# Mutating a nanobody against a cupin domain

The surface this nanobody covers combines a helical stretch, a short loop and several β-strands of an (S)-ureidoglycine aminohydrolase cupin domain-containing protein. It offers hydrophobic side chains, charged groups and exposed backbone.

Target sequence: MSQIGIEKGLSLQEAKRRGVFAWPTWECAASIFPWTYDADEECYLLEGRVEVTPEGGEPVSFGAGDYVRFPAGMSCTWRVIEPVRKHYVFR

Starting nanobody: QVQLVESGGGLVQAGGSLRLSCAASGSISRLLNMGWYRQAPGKQRELVAVIYSDGLRIYADSVEGRSTISSDNAKNTVYLQLSSLKPEDTAVYYCNAEWLEGPKHPDPKMYWGQGTQVTVSS

This is the structural model for those sequences.
């Protein structure tokens, strides 16, 4: 099964080089909700702290400064611990 | 529908300054960010600066230290002050805004202005 990929602490300079700031923004208050990925997602978090628990898997934590990939077909539970701001794109 | 109107472009000597304005009009439910991008002939559009609704600001490395983005939320207007202008700053500058159309539509809408020309002569 595909796994969540995390590049911890991606520098702002590298995020700019990747063009993430031209991607759509998503903001989310502290909350818990289910989600299923129809497509691969790549994102860069500007703010927040999150645990994502894949169905049948272990929680994965990430936050501000992290670049994260989510595999298509994954069902999971998002737990937003601190409010999130991220830029994202679906592949 | 939201419209973005840029102003403040023009011809300026190297070392000079300009203040660009971008006013948003129309119905919006929630603004996420506003910003400025630029595109020189034959080049890709690149970030200049963005300001988020809580005041966070991010600048391109090429303008950091000589630009300031600010907002007037009462007027739905964002400003970009550029100083110490160089010929390589010559480009069309585009305003960008992003906002949610409502709580049940999590995908934001991105809107672009028509652009304002900035020309820096030596």
């Amino acid at each position: 099964m595909s796994q969540i990929g995390i590049e911890k602490g991606l520098s702002l300079q590298e995020a700019k080089r990747r063009g993430v700031f031209a991607w759509p923004t998503w903001e989310c208050a502290a909350s818990i909700f289910p989600w299923t990925y129809d497509a691969d997602e790549e994102c860069y978090l500007l703010e927040g702290r999150v645990e994502v628990t894949p169905e049948g898997g272990e929680p994965v934590s990430f936050g501000a400064g992290d670049y994260v990939r989510f595999p298509a077909g994954m069902s999971c539970t998002w737990r937003v611990i601190e409010p999130v701001r991220k830029h994202y794109v679906f592949r | 529908q939201v419209q973005l109107v840029e102003s403040g472009g023009g011809l300026v000597q190297a070392g000079g300054s300009l203040r660009l304005s971008c006013a948003a009009s129309g119905s919006i439910s929630r603004l996420l960010n506003m910003g400025w991008y630029r595109q020189a002939p034959g080049k890709q559009r690149e970030l200049v600066a963005v300001i988020y609704s809580d005041g966070l600001r991010i600048y391109a490395d090429s303008v950091e230290g000589r630009s300031t983005i600010s907002s007037d939320n009462a007027k739905n207007t964002v400003y970009l002050q550029l100083s110490s202008l160089k010929p390589e700053d010559t480009a069309v500058y585009y305003c960008n805004a992003e906002w949610l159309e409502g709580p049940k539509h999590p995908d934001p809408k991105m809107y672009w202005g028509q652009g304002t020309q900035v020309t820096v002569s030596s």

Numbering is sequential along each chain, with no antibody scheme. Every structure and effect described here comes from prediction, not measurement. Mutations are always in the binder, and each mutant is built on and compared with the running best.

## Mutant 1: Glu98→His

Glu98→His in CDR3 is predicted to be advantageous. Glutamate lies against target Pro24 and Thr25 and hydrogen-bonds to the threonine's side chain and backbone. Histidine keeps the packing without those bonds, while binder His105 gains contact with target Phe33, and binder Pro108 with target Trp26. Removing the charge may help the loop settle. This becomes the running best.

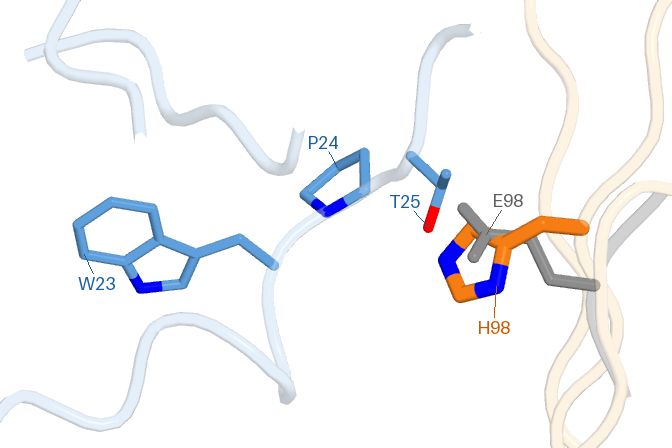
Glu98→His beside target Trp23, Pro24 and Thr25, with the old side chain gray, the new one orange and target residues blue. In every panel, a dashed line is a polar contact in that particular model; the description keeps to bonds found in a majority of the models.

## Mutant 2: Tyr52→Phe and Leu56→Ile

Together, the CDR2 mutations Tyr52→Phe and Leu56→Ile greatly reduce predicted binding. Tyr52 rests on target Leu46 and Arg85 and hydrogen-bonds to His87, whereas Leu56 only grazes Arg85. The mutant has no reliable pose, and this pair alone cannot show which mutation is responsible.

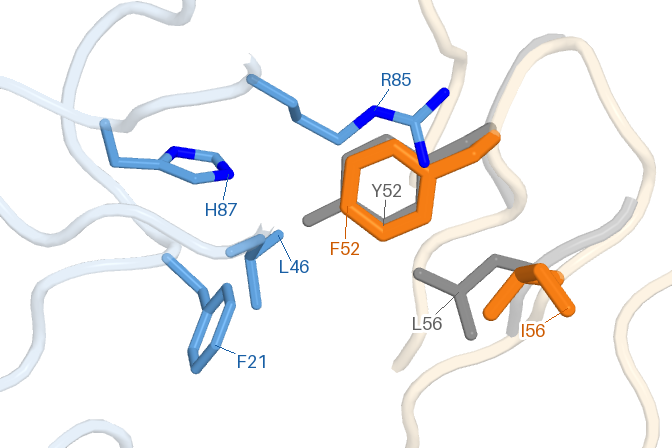
Tyr52→Phe and Leu56→Ile overlaid on the earlier pose, near target Leu46, Arg85 and His87.

## Mutant 3: Tyr52→Phe

Tyr52→Phe alone is strongly disfavored by the calculation, again leaving the pose uncertain. Phenylalanine removes only the hydroxyl, which suggests that the hydrogen bond to target His87 is important. This mutation could account for the previous result by itself.

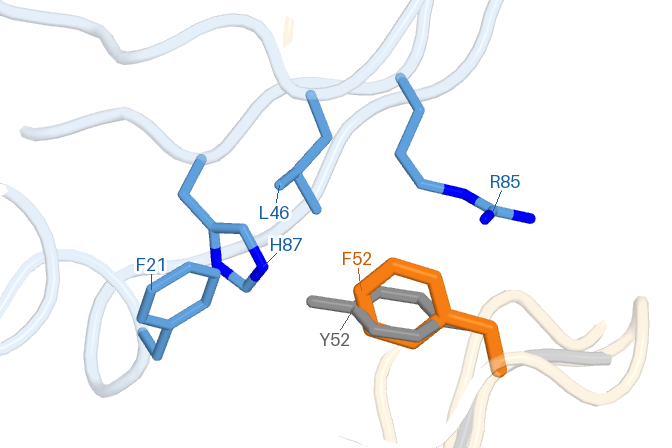
Tyr52→Phe overlaid on the earlier pose, near target Phe21, Leu46, Arg85 and His87.

## Mutant 4: Leu32→Phe

With Leu32→Phe in CDR1, the nanobody is expected to be a weaker binder. Leucine sits against the strand at target Thr25, Trp26 and Glu27. Phenylalanine yields no dependable pose, possibly because a rigid ring fits poorly there.

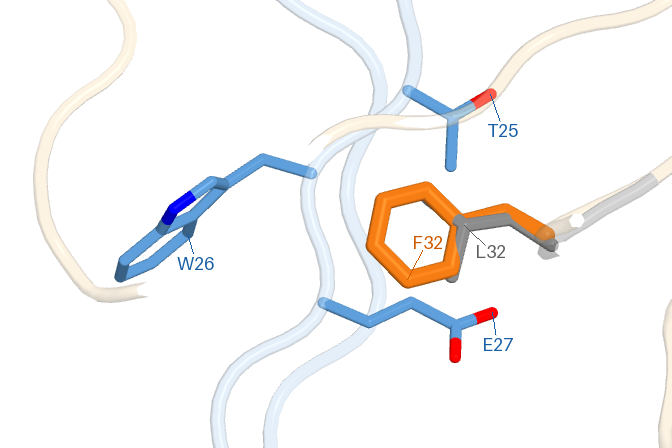
Leu32→Phe beside target Thr25, Trp26 and Glu27.

## Mutant 5: Tyr52→Val

Tyr52→Val is predicted to be very damaging, and the binder cannot be placed with confidence. Short, nonpolar valine cannot hydrogen-bond to target His87 and probably covers less of Leu46 and Arg85.

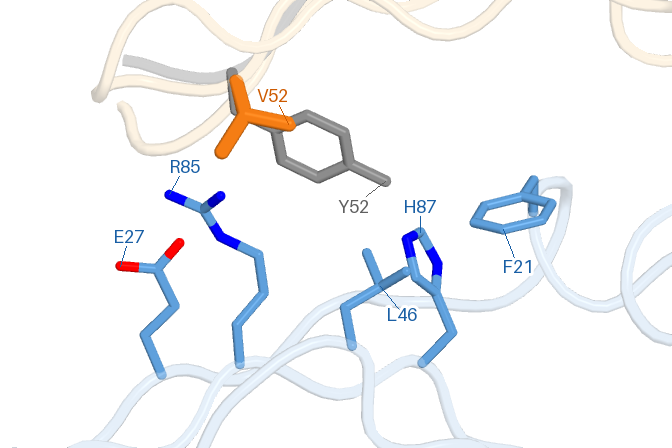
Tyr52→Val overlaid on the earlier pose, near target Leu46, Arg85 and His87.

## Mutant 6: Ser53→Phe and Ile58→Val

Predicted binding falls sharply with Ser53→Phe and Ile58→Val in CDR2. Ser53 only brushes target Arg85, while Ile58 covers the hydrophobic target pair Phe21 and Leu46. No trustworthy pose emerges. The added bulk at 53, the lost methyl group at 58, or both could be responsible.

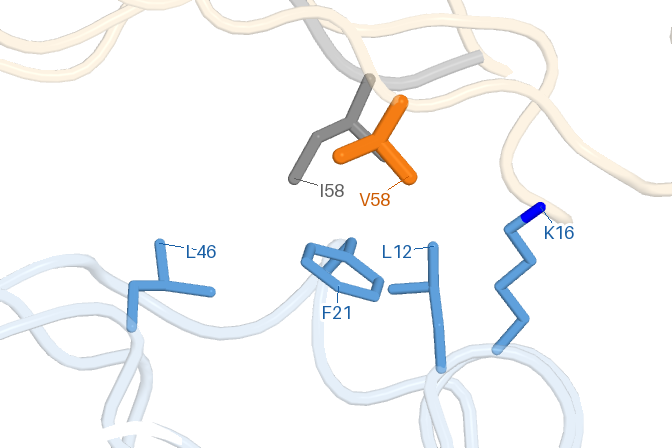
Ile58→Val near target Leu12, Lys16, Phe21 and Leu46.

## Mutant 7: Leu100→Asn and His105→Pro

The calculation favors Leu100→Asn with His105→Pro, both in CDR3. Leucine makes only glancing contact with target Trp26 and Glu27, but asparagine hydrogen-bonds to the Glu27 backbone. Proline keeps histidine's contact with target Phe33, and binder Pro106 now packs against target Trp26 and Cys28.

An amide suits exposed backbone, and proline may stiffen the loop, though their contributions cannot be separated. Both are carried into the running best.

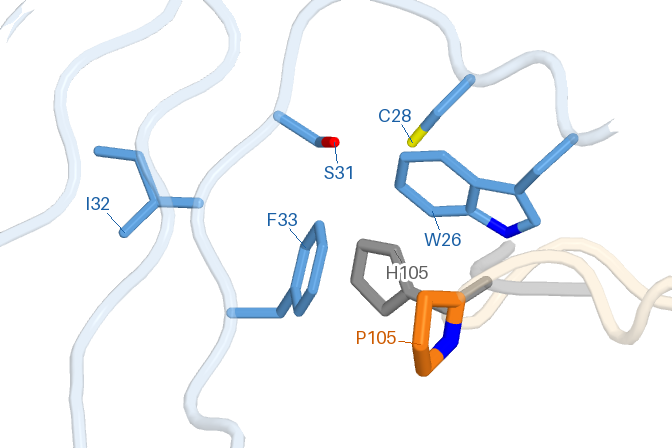
His105→Pro near target Trp26, Cys28 and Phe33.

## Mutant 8: Tyr52→Leu

Tyr52→Leu is expected to give a much weaker binder, and its pose is unresolved. Leucine could in principle pack against target Leu46 but offers His87 no polar partner. Hydrophobicity alone seems insufficient here.

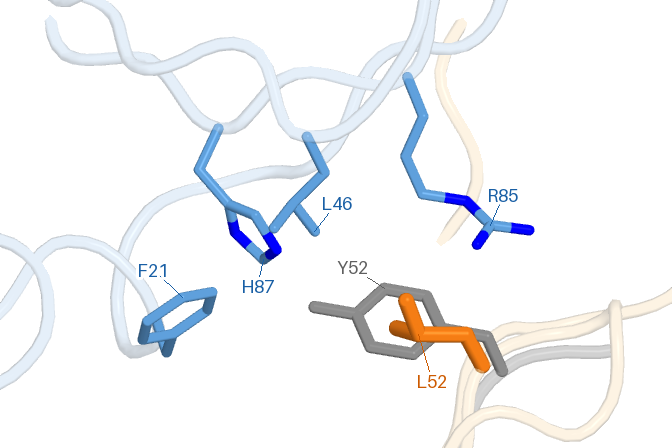
Tyr52→Leu overlaid on the earlier pose, near target Leu46, Arg85 and His87.

## Mutant 9: His98→Tyr

His98→Tyr is heavily disfavored by the calculation. In the current running best, histidine does hydrogen-bond to the side chain and backbone of target Thr25. Tyrosine retains the packing on Pro24 and Thr25 but bonds to target Tyr88 instead.

Binder Pro105 and Pro108 pick up contacts, yet Leu32 leaves target Thr25, and Pro106 loses both its backbone bond to target Trp26 and its contact with Cys28. The larger ring seems to unsettle the fit along the strand.

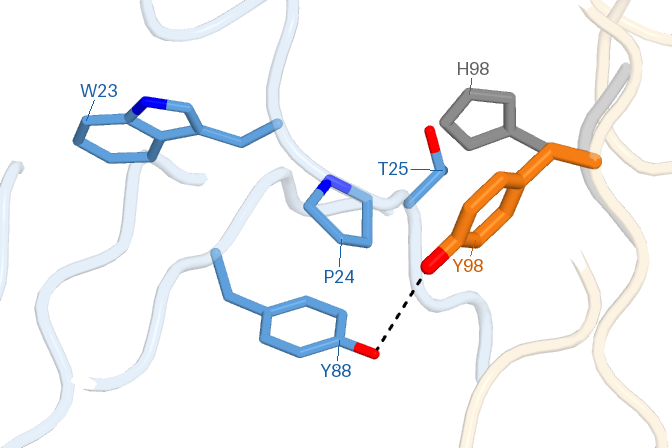
His98→Tyr near target Pro24, Thr25 and Tyr88.

## Mutant 10: Asp54→Glu

Asp54→Glu in CDR2 greatly reduces predicted binding and leaves no convincing pose. Aspartate forms a salt bridge with target Arg85 while lying close to the like-charged target Glu47. An extra methylene may misalign the bridge or worsen the repulsion.

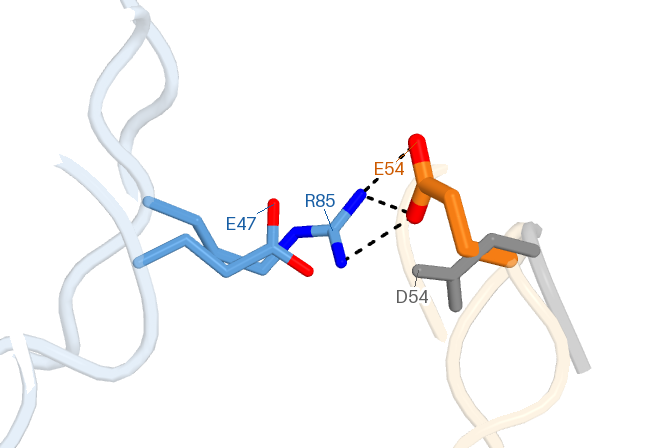
Asp54→Glu beside target Glu47 and Arg85.

## Mutant 11: Leu32→Tyr and Asp54→Asn

Combining Leu32→Tyr with Asp54→Asn is predicted to be highly damaging, with no reliable pose. Tyrosine adds bulk where leucine meets target Thr25 and Glu27. Asparagine removes the charge repulsion with target Glu47 but also the salt bridge to Arg85. Either mutation could be the cause.

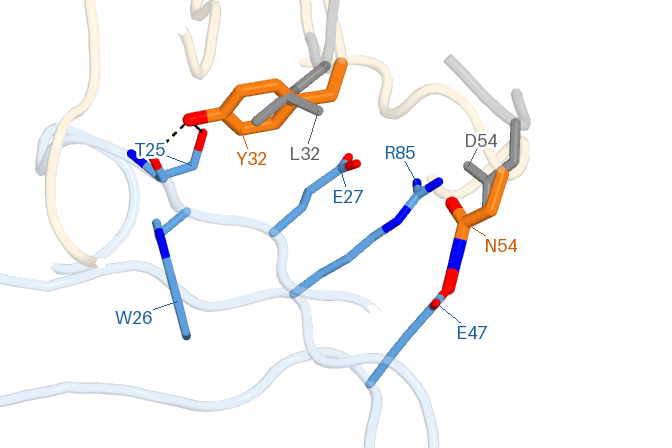
Leu32→Tyr and Asp54→Asn with target Thr25, Glu27, Glu47 and Arg85.

## Mutant 12: His98→Trp

The His98→Trp mutant is expected to be a far weaker binder. Tryptophan still touches and hydrogen-bonds to target Thr25, but loses the backbone bond and the Pro24 contact, and the pose shifts.

Binder Tyr37, Leu47 and Tyr52 make new contacts, while Leu32 comes off target Thr25 and Glu27, and Tyr37 stops packing against target Phe21. As with tyrosine, the side chain is probably too large.

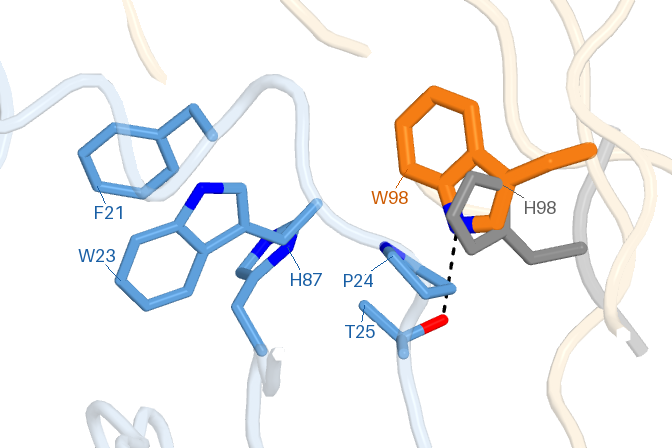
His98→Trp near target Trp23, Pro24 and Thr25.

## Mutant 13: Tyr52→Phe and Pro106→Ile

Tyr52→Phe plus Pro106→Ile is strongly disfavored, and the calculation finds no dependable pose. In the running best, CDR3's Pro106 makes a backbone bond to target Trp26 and nestles against Trp26 and Cys28. Removing the Tyr52 hydroxyl was already very costly in the predictions, so isoleucine's own effect is unknown.

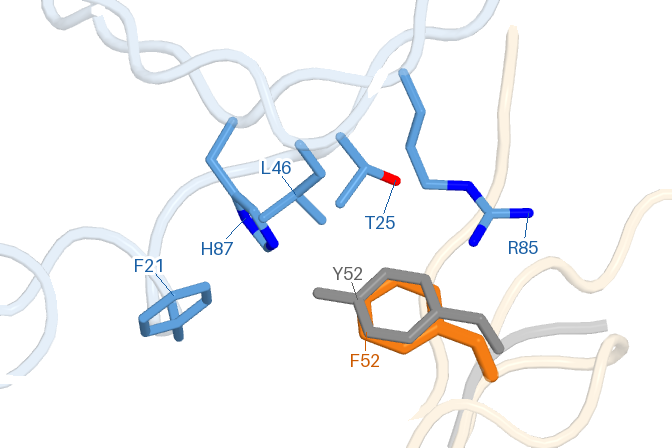
Tyr52→Phe near target Leu46, Arg85 and His87.

## Mutant 14: Leu32→Tyr

Leu32→Tyr alone cuts predicted binding substantially. Tyrosine keeps leucine's contacts with target Thr25 and Glu27, but CDR3 loosens. Binder Pro106 loses its bond to target Trp26 and its contact with Cys28, and binder Pro108 leaves Trp26.

The ring may crowd the neighboring loop. This could also explain Mutant 11, leaving Asp54→Asn an open question.

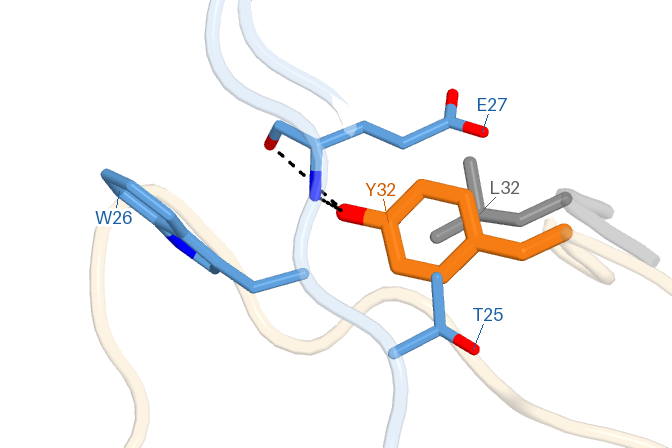
Leu32→Tyr beside target Thr25, Trp26 and Glu27.

## Mutant 15: His98→Asn

His98→Asn is predicted to be highly advantageous. Asparagine keeps the packing against target Thr25 and the bond to its backbone, giving up the side-chain bond and the Pro24 contact. In the framework, binder Asp61 gains a hydrogen bond to target Gln13.

These contacts do not explain so large a gain, but a compact, neutral amide plausibly reaches the backbone without crowding. This is the new running best.

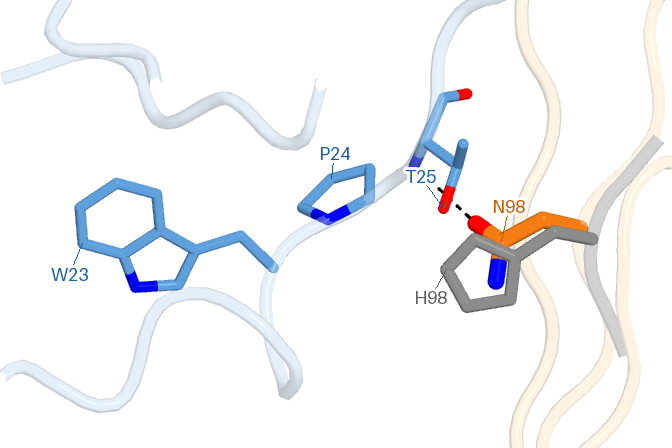
His98→Asn beside target Trp23, Pro24 and Thr25.

## Mutant 16: Tyr52→Lys

With Tyr52→Lys, predicted binding drops steeply and the pose is uncertain. Lysine can donate hydrogen bonds, but it lacks the ring that rests on target Leu46 and Arg85 and brings positive charge near that arginine. The site appears to need both ring and hydroxyl.

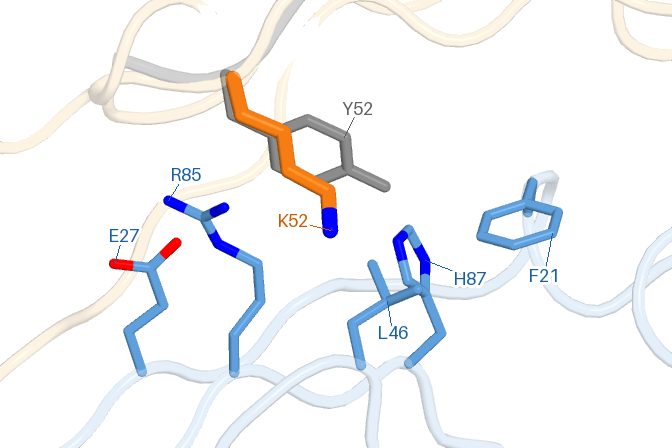
Tyr52→Lys overlaid on the earlier pose, near target Leu46, Arg85 and His87.

## Mutant 17: Leu56→Tyr and Pro105→Ser

The calculation strongly disfavors Leu56→Tyr with Pro105→Ser. Like leucine, tyrosine only grazes target Arg85, now brushing Leu12 too. Serine loses proline's contact with target Phe33 and finds no stable replacement. Binder Pro106 loses its bond to target Trp26 and its contact with Cys28, and the bond from binder Asp61 to target Gln13 disappears. A more flexible CDR3 is plausible, but neither mutation is isolated.

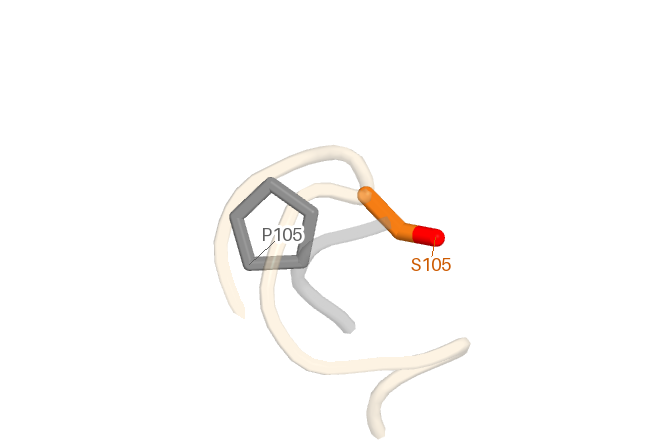
Pro105→Ser with the old binder overlaid on the new pose, and no target residue close enough to draw.

## The final design

Mutant 15 is the overall best, carrying Glu98→Asn, Leu100→Asn and His105→Pro. Its modelled interface is confident, and it is expected to be a much stronger binder than the starting nanobody.

Final sequence: QVQLVESGGGLVQAGGSLRLSCAASGSISRLLNMGWYRQAPGKQRELVAVIYSDGLRIYADSVEGRSTISSDNAKNTVYLQLSSLKPEDTAVYYCNANWNEGPKPPDPKMYWGQGTQVTVSS

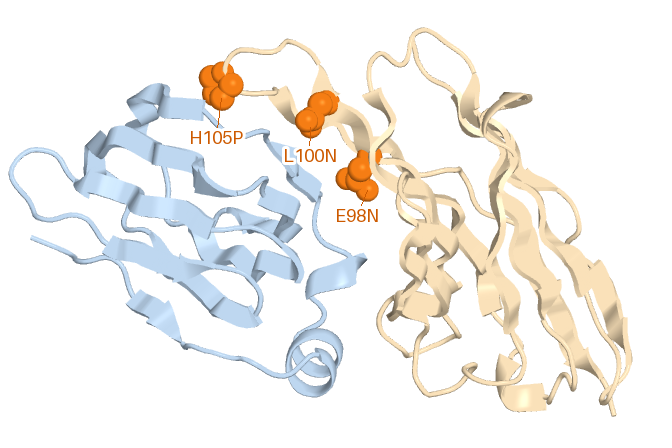
The final complex, with the target pale blue, the binder pale orange and side chains that differ from the start as orange spheres.

## What this target wants from a binder

Along the target strand from Thr25 to Cys28, the predictions favor compact side chains and hydrogen bonds to backbone. Asparagine does best among the residues tried at binder position 98, and leucine beats aromatic rings at 32. Asn100 and Pro105 are favored as a pair, reaching the target's Glu27 backbone and Phe33, while binder Pro106 and Pro108 cover target Trp26.

Around target Leu46, Arg85 and His87, the predictions favor tyrosine at binder position 52 and aspartate over glutamate at 54. Binder Tyr37, Leu47 and Ile58 cover target Phe21, and binder Asp61 pairs with target Lys16, though none of these is tested alone.

On this computed evidence, avoid replacing Tyr52, lengthening Asp54, or putting large rings at 32 or 98.